Designing a minibinder against a DUF7344 domain-containing protein

This site asks a binder to cover oily and aromatic side chains while also accommodating the acids and arginines around them. Burying nonpolar surface is generally favorable, but a charged group that loses its water needs a partner in return. The target is a DUF7344 domain-containing protein from Haloarculaceae, and the design is a helical minibinder of 92 residues.

Target sequence: MERDDEGLTEDRIFTLLSMGRRRELLRAVDRLGGEATVGDVTNEIVTGEHGTDAGARARKTVYVSLHQTHLPRLVESGALVHDVHEKTVHLTERGDVLLAYLRFDPTAERAGLLSRVLRPGGRNRAK

Starting binder: SKERRERVLRHLDNLLDDVIRTIDSEEKKRKIREAYEDIRKIIENGWNEDNAAEFYKTIKKERNQIAELLPPEIAEEFKSEFFHILIQFLKN

The two are predicted to dock like this:
């Protein structure tokens, strides 16, 4: 049992991001400026999946999935804050960390990470 | 998704090659390669929504066995880069 003030572990990060709908939820809030109504987030996801011609049933299916399952999980993790009164969701610093993992390009960062450690003149060359 | 798995495995293979080049002990190299073969099998089998937590936990155990054979600073960079590469497996 982890306390909220200890941050996100690798286990928690992988598990949260393993579900496509949760990745889409985080991305949608981010694209909308980091603060958006649940309705606008739903529309953003539906438009990305079905275009602007999606019917009410598609929209309802996405909304229910977000509201009942994925939004609570991200709120519990501290990645989003859900303002029930205003019906808005807000990205937090933890939410930004999750999004950073989704944006990361390991080919570019790999050149910076291990090449610093392993290159000649680096400090931590193992033998 | 098969292409993504192969791309992730190529990145991990390259990371392992970088790490092994820093190790002088043939015994350590052999242990590292054995643990990595187990990781490859786990990734090749894949995961689903129901077992993602177990999938990661199993991979992390093998990754940590490799890290224990590395100098501390190299081990920390290896674990970080490994995780960032593994997360690519989740991208569209």
């Amino acid at each position: 049992m982890e306390r909220d003030d200890e941050g996100l572990t690798e286990d928690r990060i992988f598990t949260l991001l393993s579900m496509g709908r949760r990745r889409e939820l985080l991305r949608a809030v981010d694209r909308l400026g980091g603060e958006a109504t649940v309705g606008d987030v739903t529309n953003e996801i539906v438009t990305g999946e079905h275009g602007t011609d999606a019917g009410a049933r598609a929209r309802k299916t996405v909304y229910v999935s977000l509201h009942q399952t994925h939004l609570p999980r991200l709120v519990e993790s501290g990645a989003l804050v859900h303002d029930v009164h205003e019906k808005t969701v807000h990205l937090t610093e933890r939410g930004d960390v999750l999004l950073a993992y989704l944006r990361f390009d390991p080919t570019a960062e790999r050149a910076g990470l291990l090449s610093r450690v392993l290159r000649p003149g680096g400090r931590n060359r193992a033998k | 998704s098969k292409e993504r798995r192969e791309r992730v495995l190529r990145h991990l293979d390259n990371l392992l090659d970088d790490v092994i080049r820093t190790i002088d002990s043939e015994e350590k190299k052999r242990k590292i390669r054995e643990a990595y073969e187990d990781i490859r099998k786990i990734i090749e089998n894949g995961w689903n929504e129901d077992n993602a937590a177990e999938f990661y936990k199993t991979i992390k155990k093998e990754r940590n066995q490799i890290a224990e054979l590395l100098p501390p600073e190299i081990a920390e960079e290896f674990k970080s880069e490994f995780f960032h590469i593994l997360i690519q497996f989740l991208k569209n």

All structures here are computed, and every verdict on binding is a prediction drawn from a modeled interface, with nothing measured.

At the start, the binder's helix 3 faces target E10, D11 and F14, while helices 1 and 4 reach the stretch from target F104 to L118. Helix 4 also meets target F14 and Y101. Each step is compared with the parent sequence, meaning the best design so far.

Step 1. Following Y56N, the binder is predicted to bind the target more weakly. The tyrosine, on helix 3, hydrogen-bonds to target E10 and lies against E10, D11 and F14. Asparagine still touches F14 and finds a hydrogen bond to D11, but no longer reaches E10. The smaller side chain probably covers too little of this patch, although salt bridges to target R110 also disappear elsewhere. Tyrosine stays.

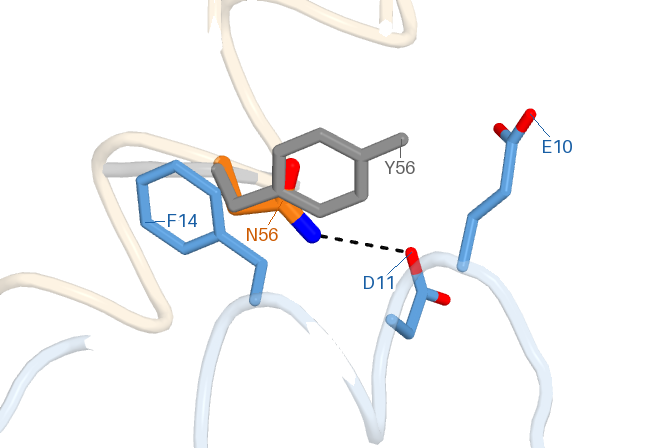
Y56N beside target E10, D11 and F14, with the old side chain in gray, the new one in orange and target residues in blue. Here and below, any dashes link polar atoms that lie close in one sampled model; a bond that most other predictions lack is treated as absent in the text.

Step 2. Applied to the parent sequence, R63M disfavors binding in the model. The arginine, also on helix 3, forms a salt bridge with target E10, whereas methionine makes no lasting contact. A neutral side chain cannot complement that acid, which plausibly explains the loss. The same R110 bridges vanish as in step 1, so part of the cost may be indirect. Arginine is retained.

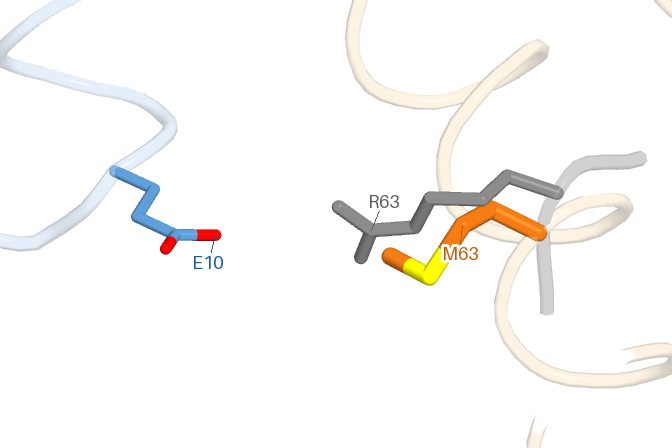
R63M with target E10.

Step 3. The I87V variant brings no predicted gain or loss. Isoleucine on helix 4 touches target F14 and Y101, while valine, one carbon smaller, touches only Y101. Binder D18 also loses its bridge to target R110. Neither contact appears essential here, and the parent sequence is unchanged.

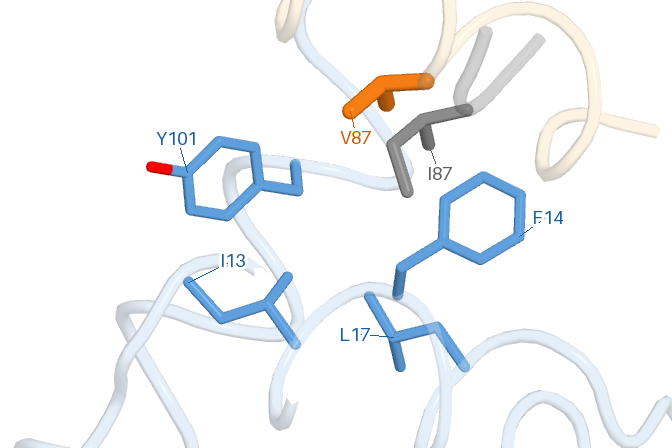
I87V among target I13, F14, L17 and Y101.

Step 4. With I74L and F83A in place, the binder is expected to fall far short of the parent sequence. Both sit on helix 4, where I74 meets target V117 and L118, and F83 meets target E10, I13 and Y101. The variant cannot be placed reliably on the target, so there are no new contacts to read. Removing a whole aromatic ring could leave a cavity, but the two substitutions cannot be separated. Both are discarded.

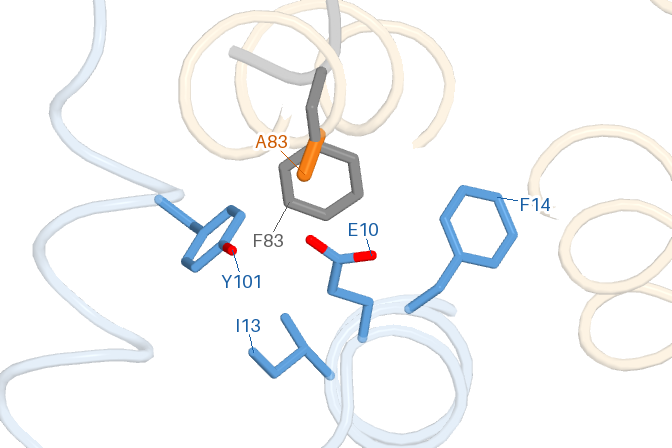
F83A with target E10, I13, F14 and Y101.

Step 5. If D18E is made, binding is likely to be better. Aspartate on helix 1 forms a salt bridge with target R110. Glutamate instead settles against target G112, L113 and L114 and hydrogen-bonds to the backbone of both leucines. These begin a helix, where exposed backbone NH groups welcome a carboxylate, and the extra methylene probably supplies the reach. Binder L15, T22 and I74 also gain contacts with this leucine pair. D18E enters the parent sequence.

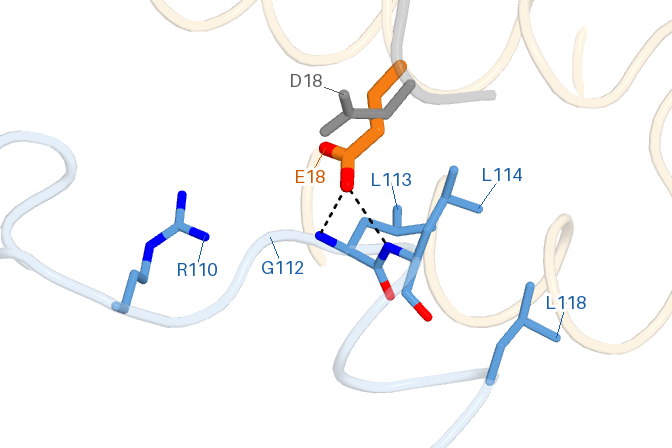
D18E near target R110, G112, L113, L114 and L118.

Step 6. Following I74E, the binder is predicted to hold the target more weakly. Isoleucine rests on target L114, but glutamate finds no stable partner. The binder shifts, and its L15 loses touch with target L113. A carboxylate seems poorly suited to facing leucine side chains, which offer no hydrogen bonds to replace water. Isoleucine stays.

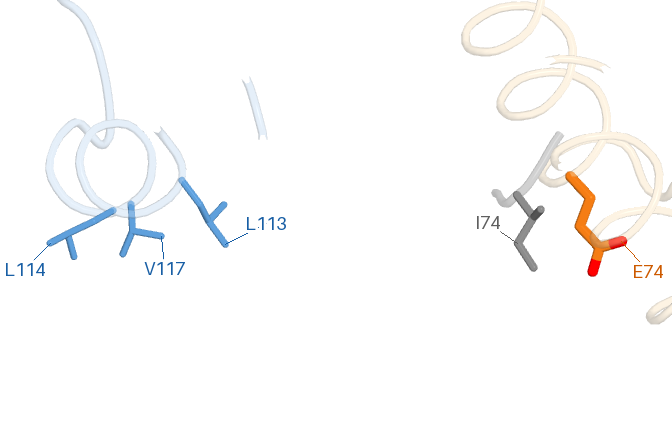
I74E opposite target L113, L114 and V117.

Step 7. Applied together, E77D and F83Y strongly disfavor binding in the model. On helix 4, E77 touches target L113 and V117 and pairs with R116, while F83 nestles among target E10, I13, F14 and Y101. No dependable bound arrangement emerges for the variant. The shorter acid might miss its partner, or the added hydroxyl might crowd a snug site, and this step cannot tell which. Neither is kept.

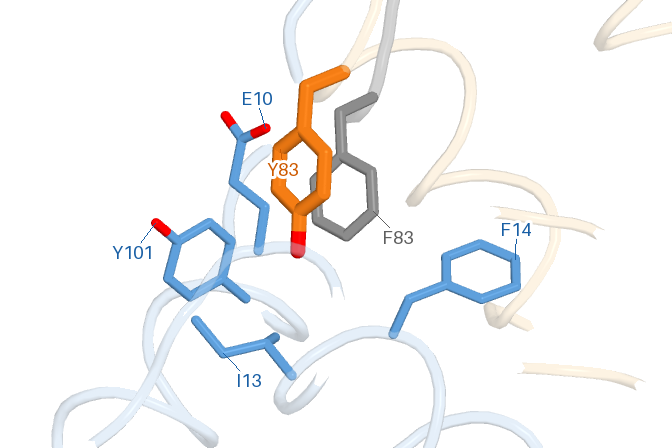
F83Y among target E10, I13, F14 and Y101.

Step 8. The variant with T22I and H84A is predicted to bind better. Position 22 on helix 1 still contacts target L114, now with a wholly nonpolar side chain. On helix 4, alanine touches target Y101 and F104 just as histidine does. Binder I74 adds contacts with target L113 and V117. A better nonpolar match at 22 or less crowding at 84 could be responsible, and both substitutions are carried forward.

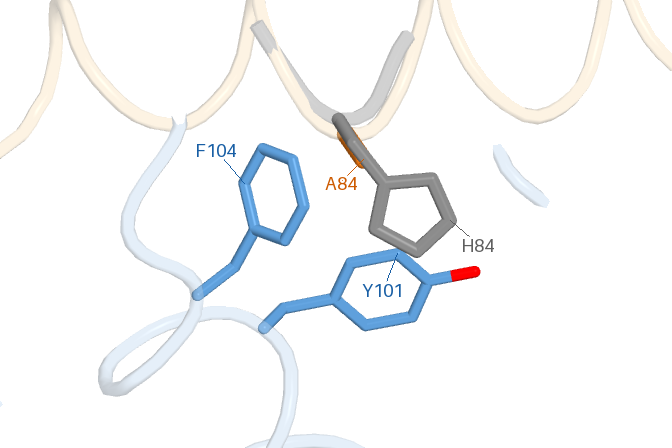
H84A against target Y101 and F104.

Step 9. With A53T in place, the binder appears to match the parent sequence in predicted binding. Alanine on helix 3 only grazes target T15, and threonine forms a hydrogen bond to it. Such a bond may merely replace those that both hydroxyls would make with water. The substitution is not adopted.

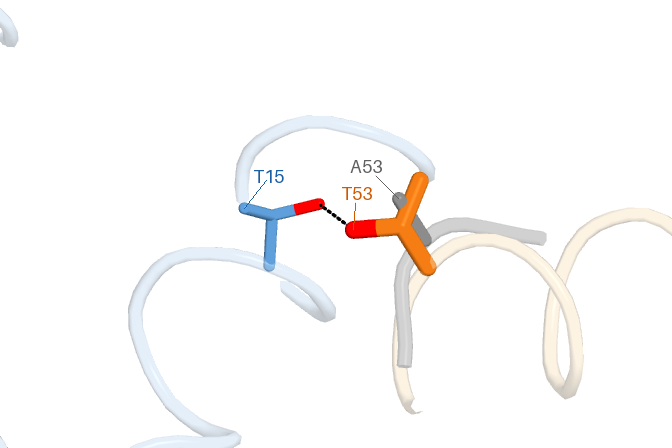
A53T next to target T15.

Step 10. If I22Y is made, binding is likely to be far poorer. Isoleucine sits against target L114, whereas tyrosine contacts L118 instead. Binder L15 and I74 both lose target L113. Since the smaller threonine and isoleucine can each reach L114, the ring is probably too bulky for this cluster and unsettles its neighbors. Isoleucine remains.

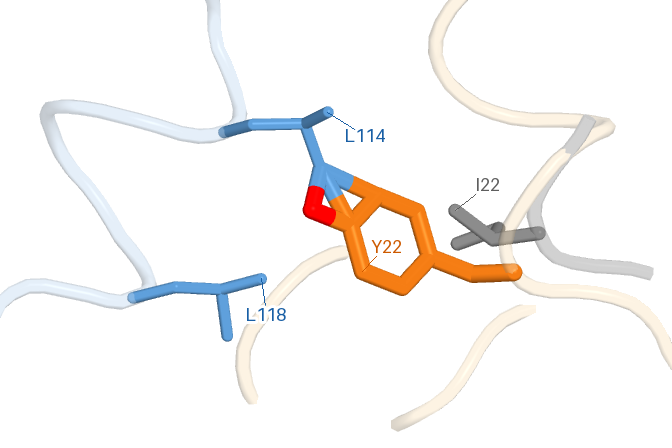
I22Y with target L114 and L118.

Step 11. Following E3G, H11Y and Q88N, predicted binding is weaker. On helix 1, position 3 has no lasting target contact in either form, and Y11 touches target P106 and T107 as histidine does. On helix 4, N88 hydrogen-bonds to the backbone of target F104 in place of Y101, keeping P106 but losing the packing against F104. These contacts do not clearly explain the decline, though glycine may destabilize the helix. The set is discarded.

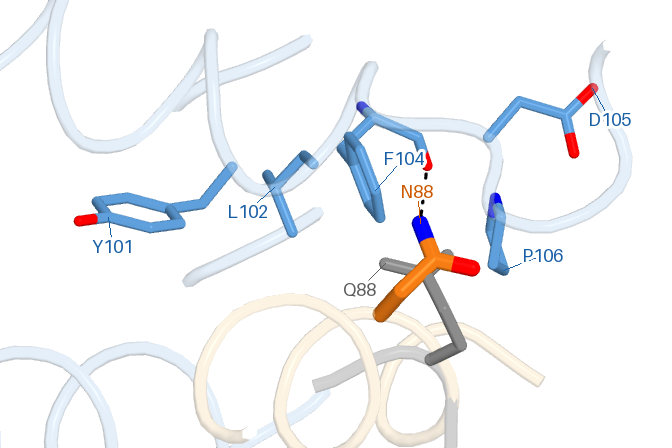
Q88N near target Y101, L102, F104, D105 and P106.

Step 12. Applied to the parent sequence, S80I is predicted to disfavor binding. Neither side chain at this helix 4 position makes a sustained target contact. Even so, binder I22 loses target L114, and binder I74 and E77 lose target L113. The effect looks indirect, perhaps because a larger, branched residue disturbs the binder's own packing. Serine stays.

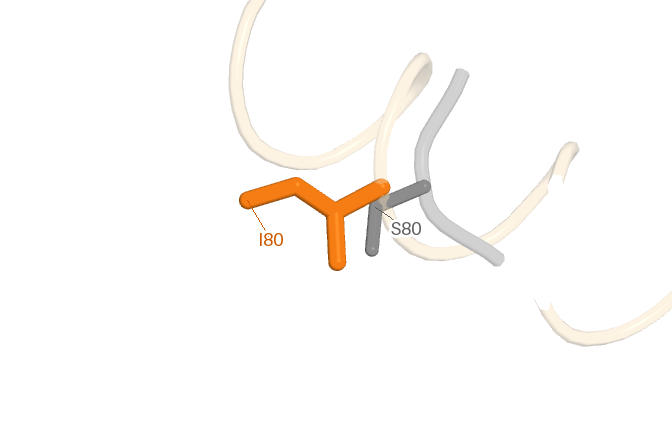
S80I, with no target residue close enough to be drawn.

Step 13. The L12I variant shows neither gain nor loss in modeled binding. This helix 1 position has no persistent contact with the target before or after, and the rest of the interface is unchanged. The binder apparently absorbs the exchange of one isomer for another, and the parent sequence keeps leucine.

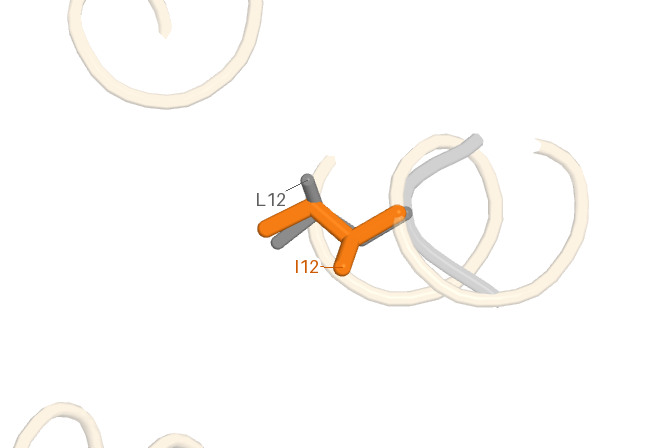
L12I, shown without target residues because none is near enough.

Step 14. With W47A, Q88N and K91P in place, the binder is expected to outbind the parent sequence. Loop position 47 stays clear of the target, and N88 again bonds to the backbone of target F104. Near the binder's C-terminus, K91 touches target L102 and bonds to its backbone, whereas P91 uses its own backbone to bond to target R23, a role that binder L90 gives up. Binder V8 gains target P106, and binder Y56 moves its hydrogen bonding from target E10 to D11. Proline may steady the tail, but no substitution is isolated, and Q88N also belongs to the weaker variant of step 11. All three are carried forward.

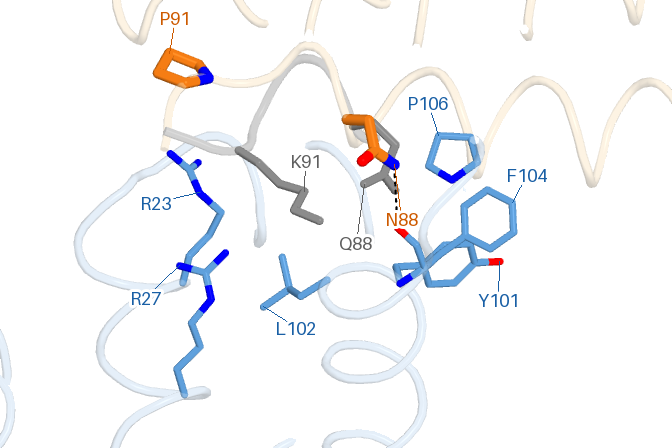
Q88N and K91P with target R23, R27, Y101, L102, F104 and P106.

Step 15. If E18H, I87L and L90S are made, binding is likely to be much poorer. Histidine loses the backbone bonds to target L113 and L114 and only brushes S115, L118 and R119. L87 preserves the contacts with target F14, L17 and Y101. In the tail, serine trades leucine's cover of target F14, L17 and S18 for a hydrogen bond to R23. The binder shifts, bringing its R4 near the like charge of target R23. The losses at 18 and 90 are the likelier causes, though neither is tested alone, and nothing is kept.

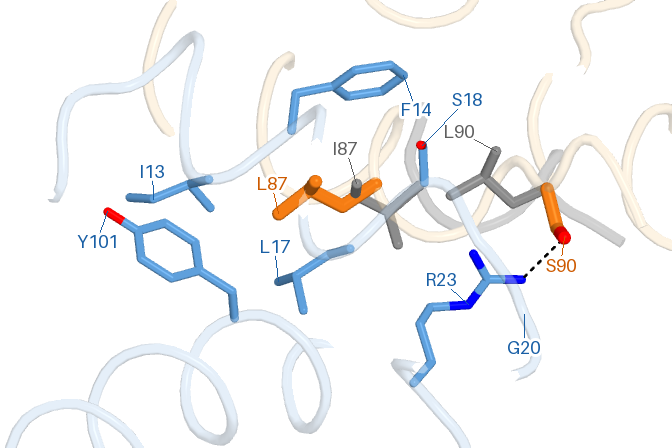
I87L and L90S around target I13, F14, L17, S18, G20, R23 and Y101.

Step 16. Following L86V, the binder is predicted to bind far more weakly. Leucine on helix 4 presses against target F14, which the shorter valine scarcely reaches, and binder N92 loses its backbone bond to target R23. Valine also favors helices less, which may add to the cost. Compare step 3, where a neighboring position loses F14 with no evident penalty: contacts with the same ring need not be equally valuable. Leucine stays.

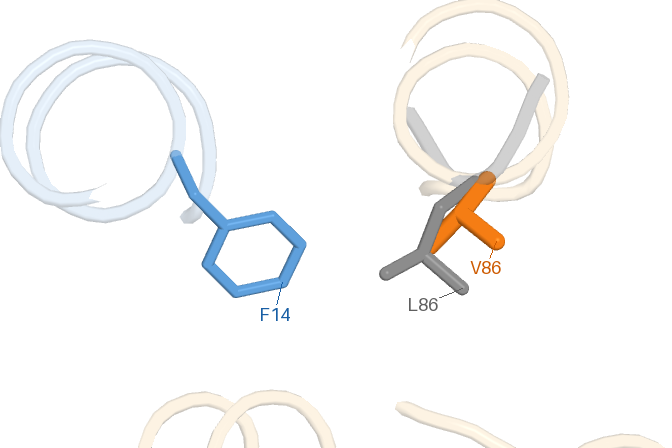
L86V beside target F14.

Step 17. Applied as a group, L15Y, E77K and N92Y disfavor binding in the model. Y15 on helix 1 keeps only a glancing contact with target L113. K77 loses glutamate's salt bridges to target R116 and R123 and its contact with V117. Y92 engages target S18 in place of R23. The binder shifts, and its E18, I22 and I74 all leave target L114. Placing a positive charge near arginines is a plausible cause, but the other substitutions may contribute. All are dropped.

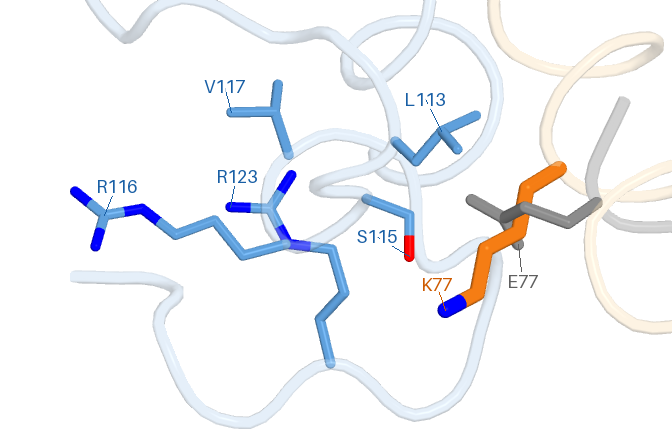
E77K near target L113, S115, R116, V117 and R123.

Step 18. The E81A variant is predicted to bind far worse. Glutamate on helix 4 bridges target R110 and R116, while alanine merely skims L113 and V117. The binder moves, and its E18 and I22 lose target L114. This acid probably both balances the arginines and helps hold the neighboring nonpolar contacts in position. Glutamate is retained.

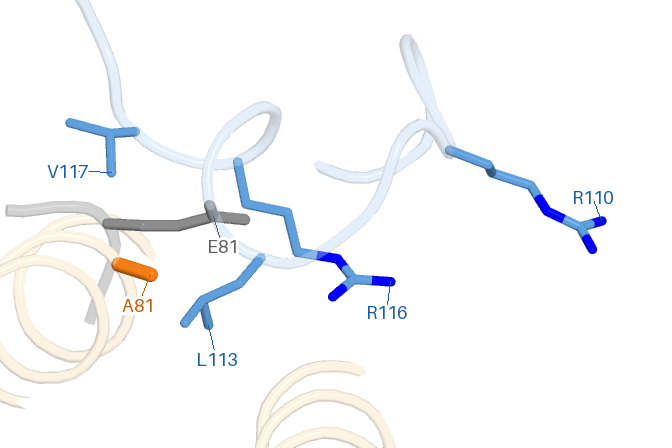
E81A with target R110, L113, R116 and V117.

Step 19. With F83L in place, the binder is expected to perform about as well as the parent sequence. Leucine meets the same target residues as phenylalanine, namely E10, I13, F14 and Y101, with some rearrangement around binder H11, I87 and N88. An aromatic ring therefore seems unnecessary if a sizable nonpolar side chain fills the space. With no gain, phenylalanine stays.

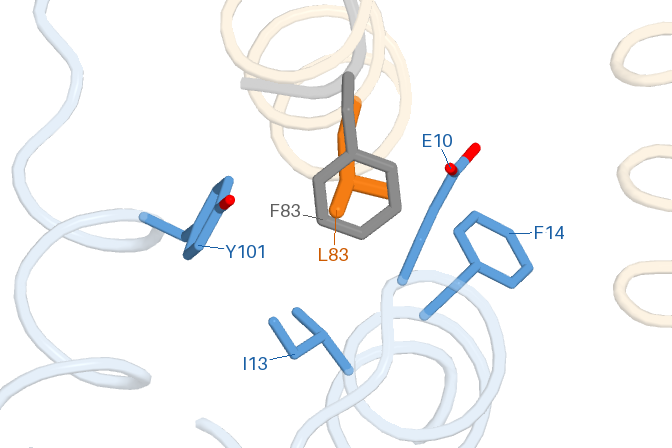
F83L among target E10, I13, F14 and Y101.

The best design overall comes from step 14 and carries D18E, T22I, W47A, H84A, Q88N and K91P. It is predicted to bind far better than the starting binder, and its interface is modeled with confidence.

Final binder: SKERRERVLRHLDNLLDEVIRIIDSEEKKRKIREAYEDIRKIIENGANEDNAAEFYKTIKKERNQIAELLPPEIAEEFKSEFFAILINFLPN

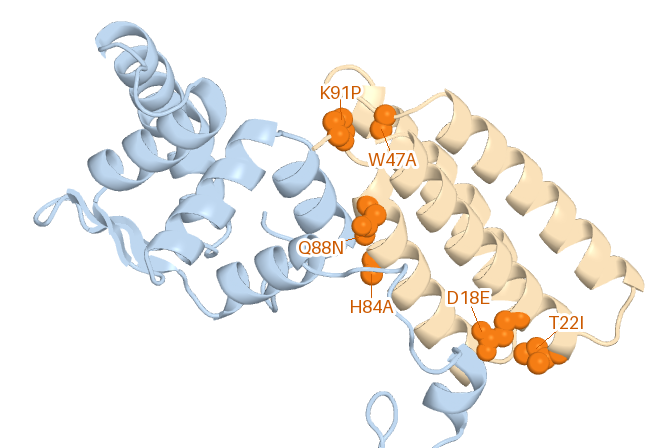
The final complex, with the target in pale blue, the binder in pale orange and side chains that differ from the start as orange spheres.

The predictions favor a binder that covers two nonpolar patches and pairs the charges beside them. Around target F14 and Y101, they favor leucine at binder position 86, phenylalanine or leucine at 83, and isoleucine or valine at 87. Binder L90 adds to that cover and A84 suffices against Y101 and F104, although neither is tested alone. At target L113, L114 and V117, the preferred arrangement has isoleucines at binder positions 22 and 74, with a glutamate at 18 long enough to reach the backbone.

Among the charged neighbors, the models favor binder Y56 across target E10, D11 and F14, binder R63 opposite target E10, and binder E81 between target R110 and R116. Binder E77 and the N88 and P91 pair also suit the final interface, on evidence from combined substitutions only.

The predictions argue against shortening binder positions 56 or 86, removing the charge at 63 or 81, putting an acid at 74, or adding a bulky ring at 22. They also warn against isoleucine at 80, a reminder that a side chain can unsettle this interface without touching the target.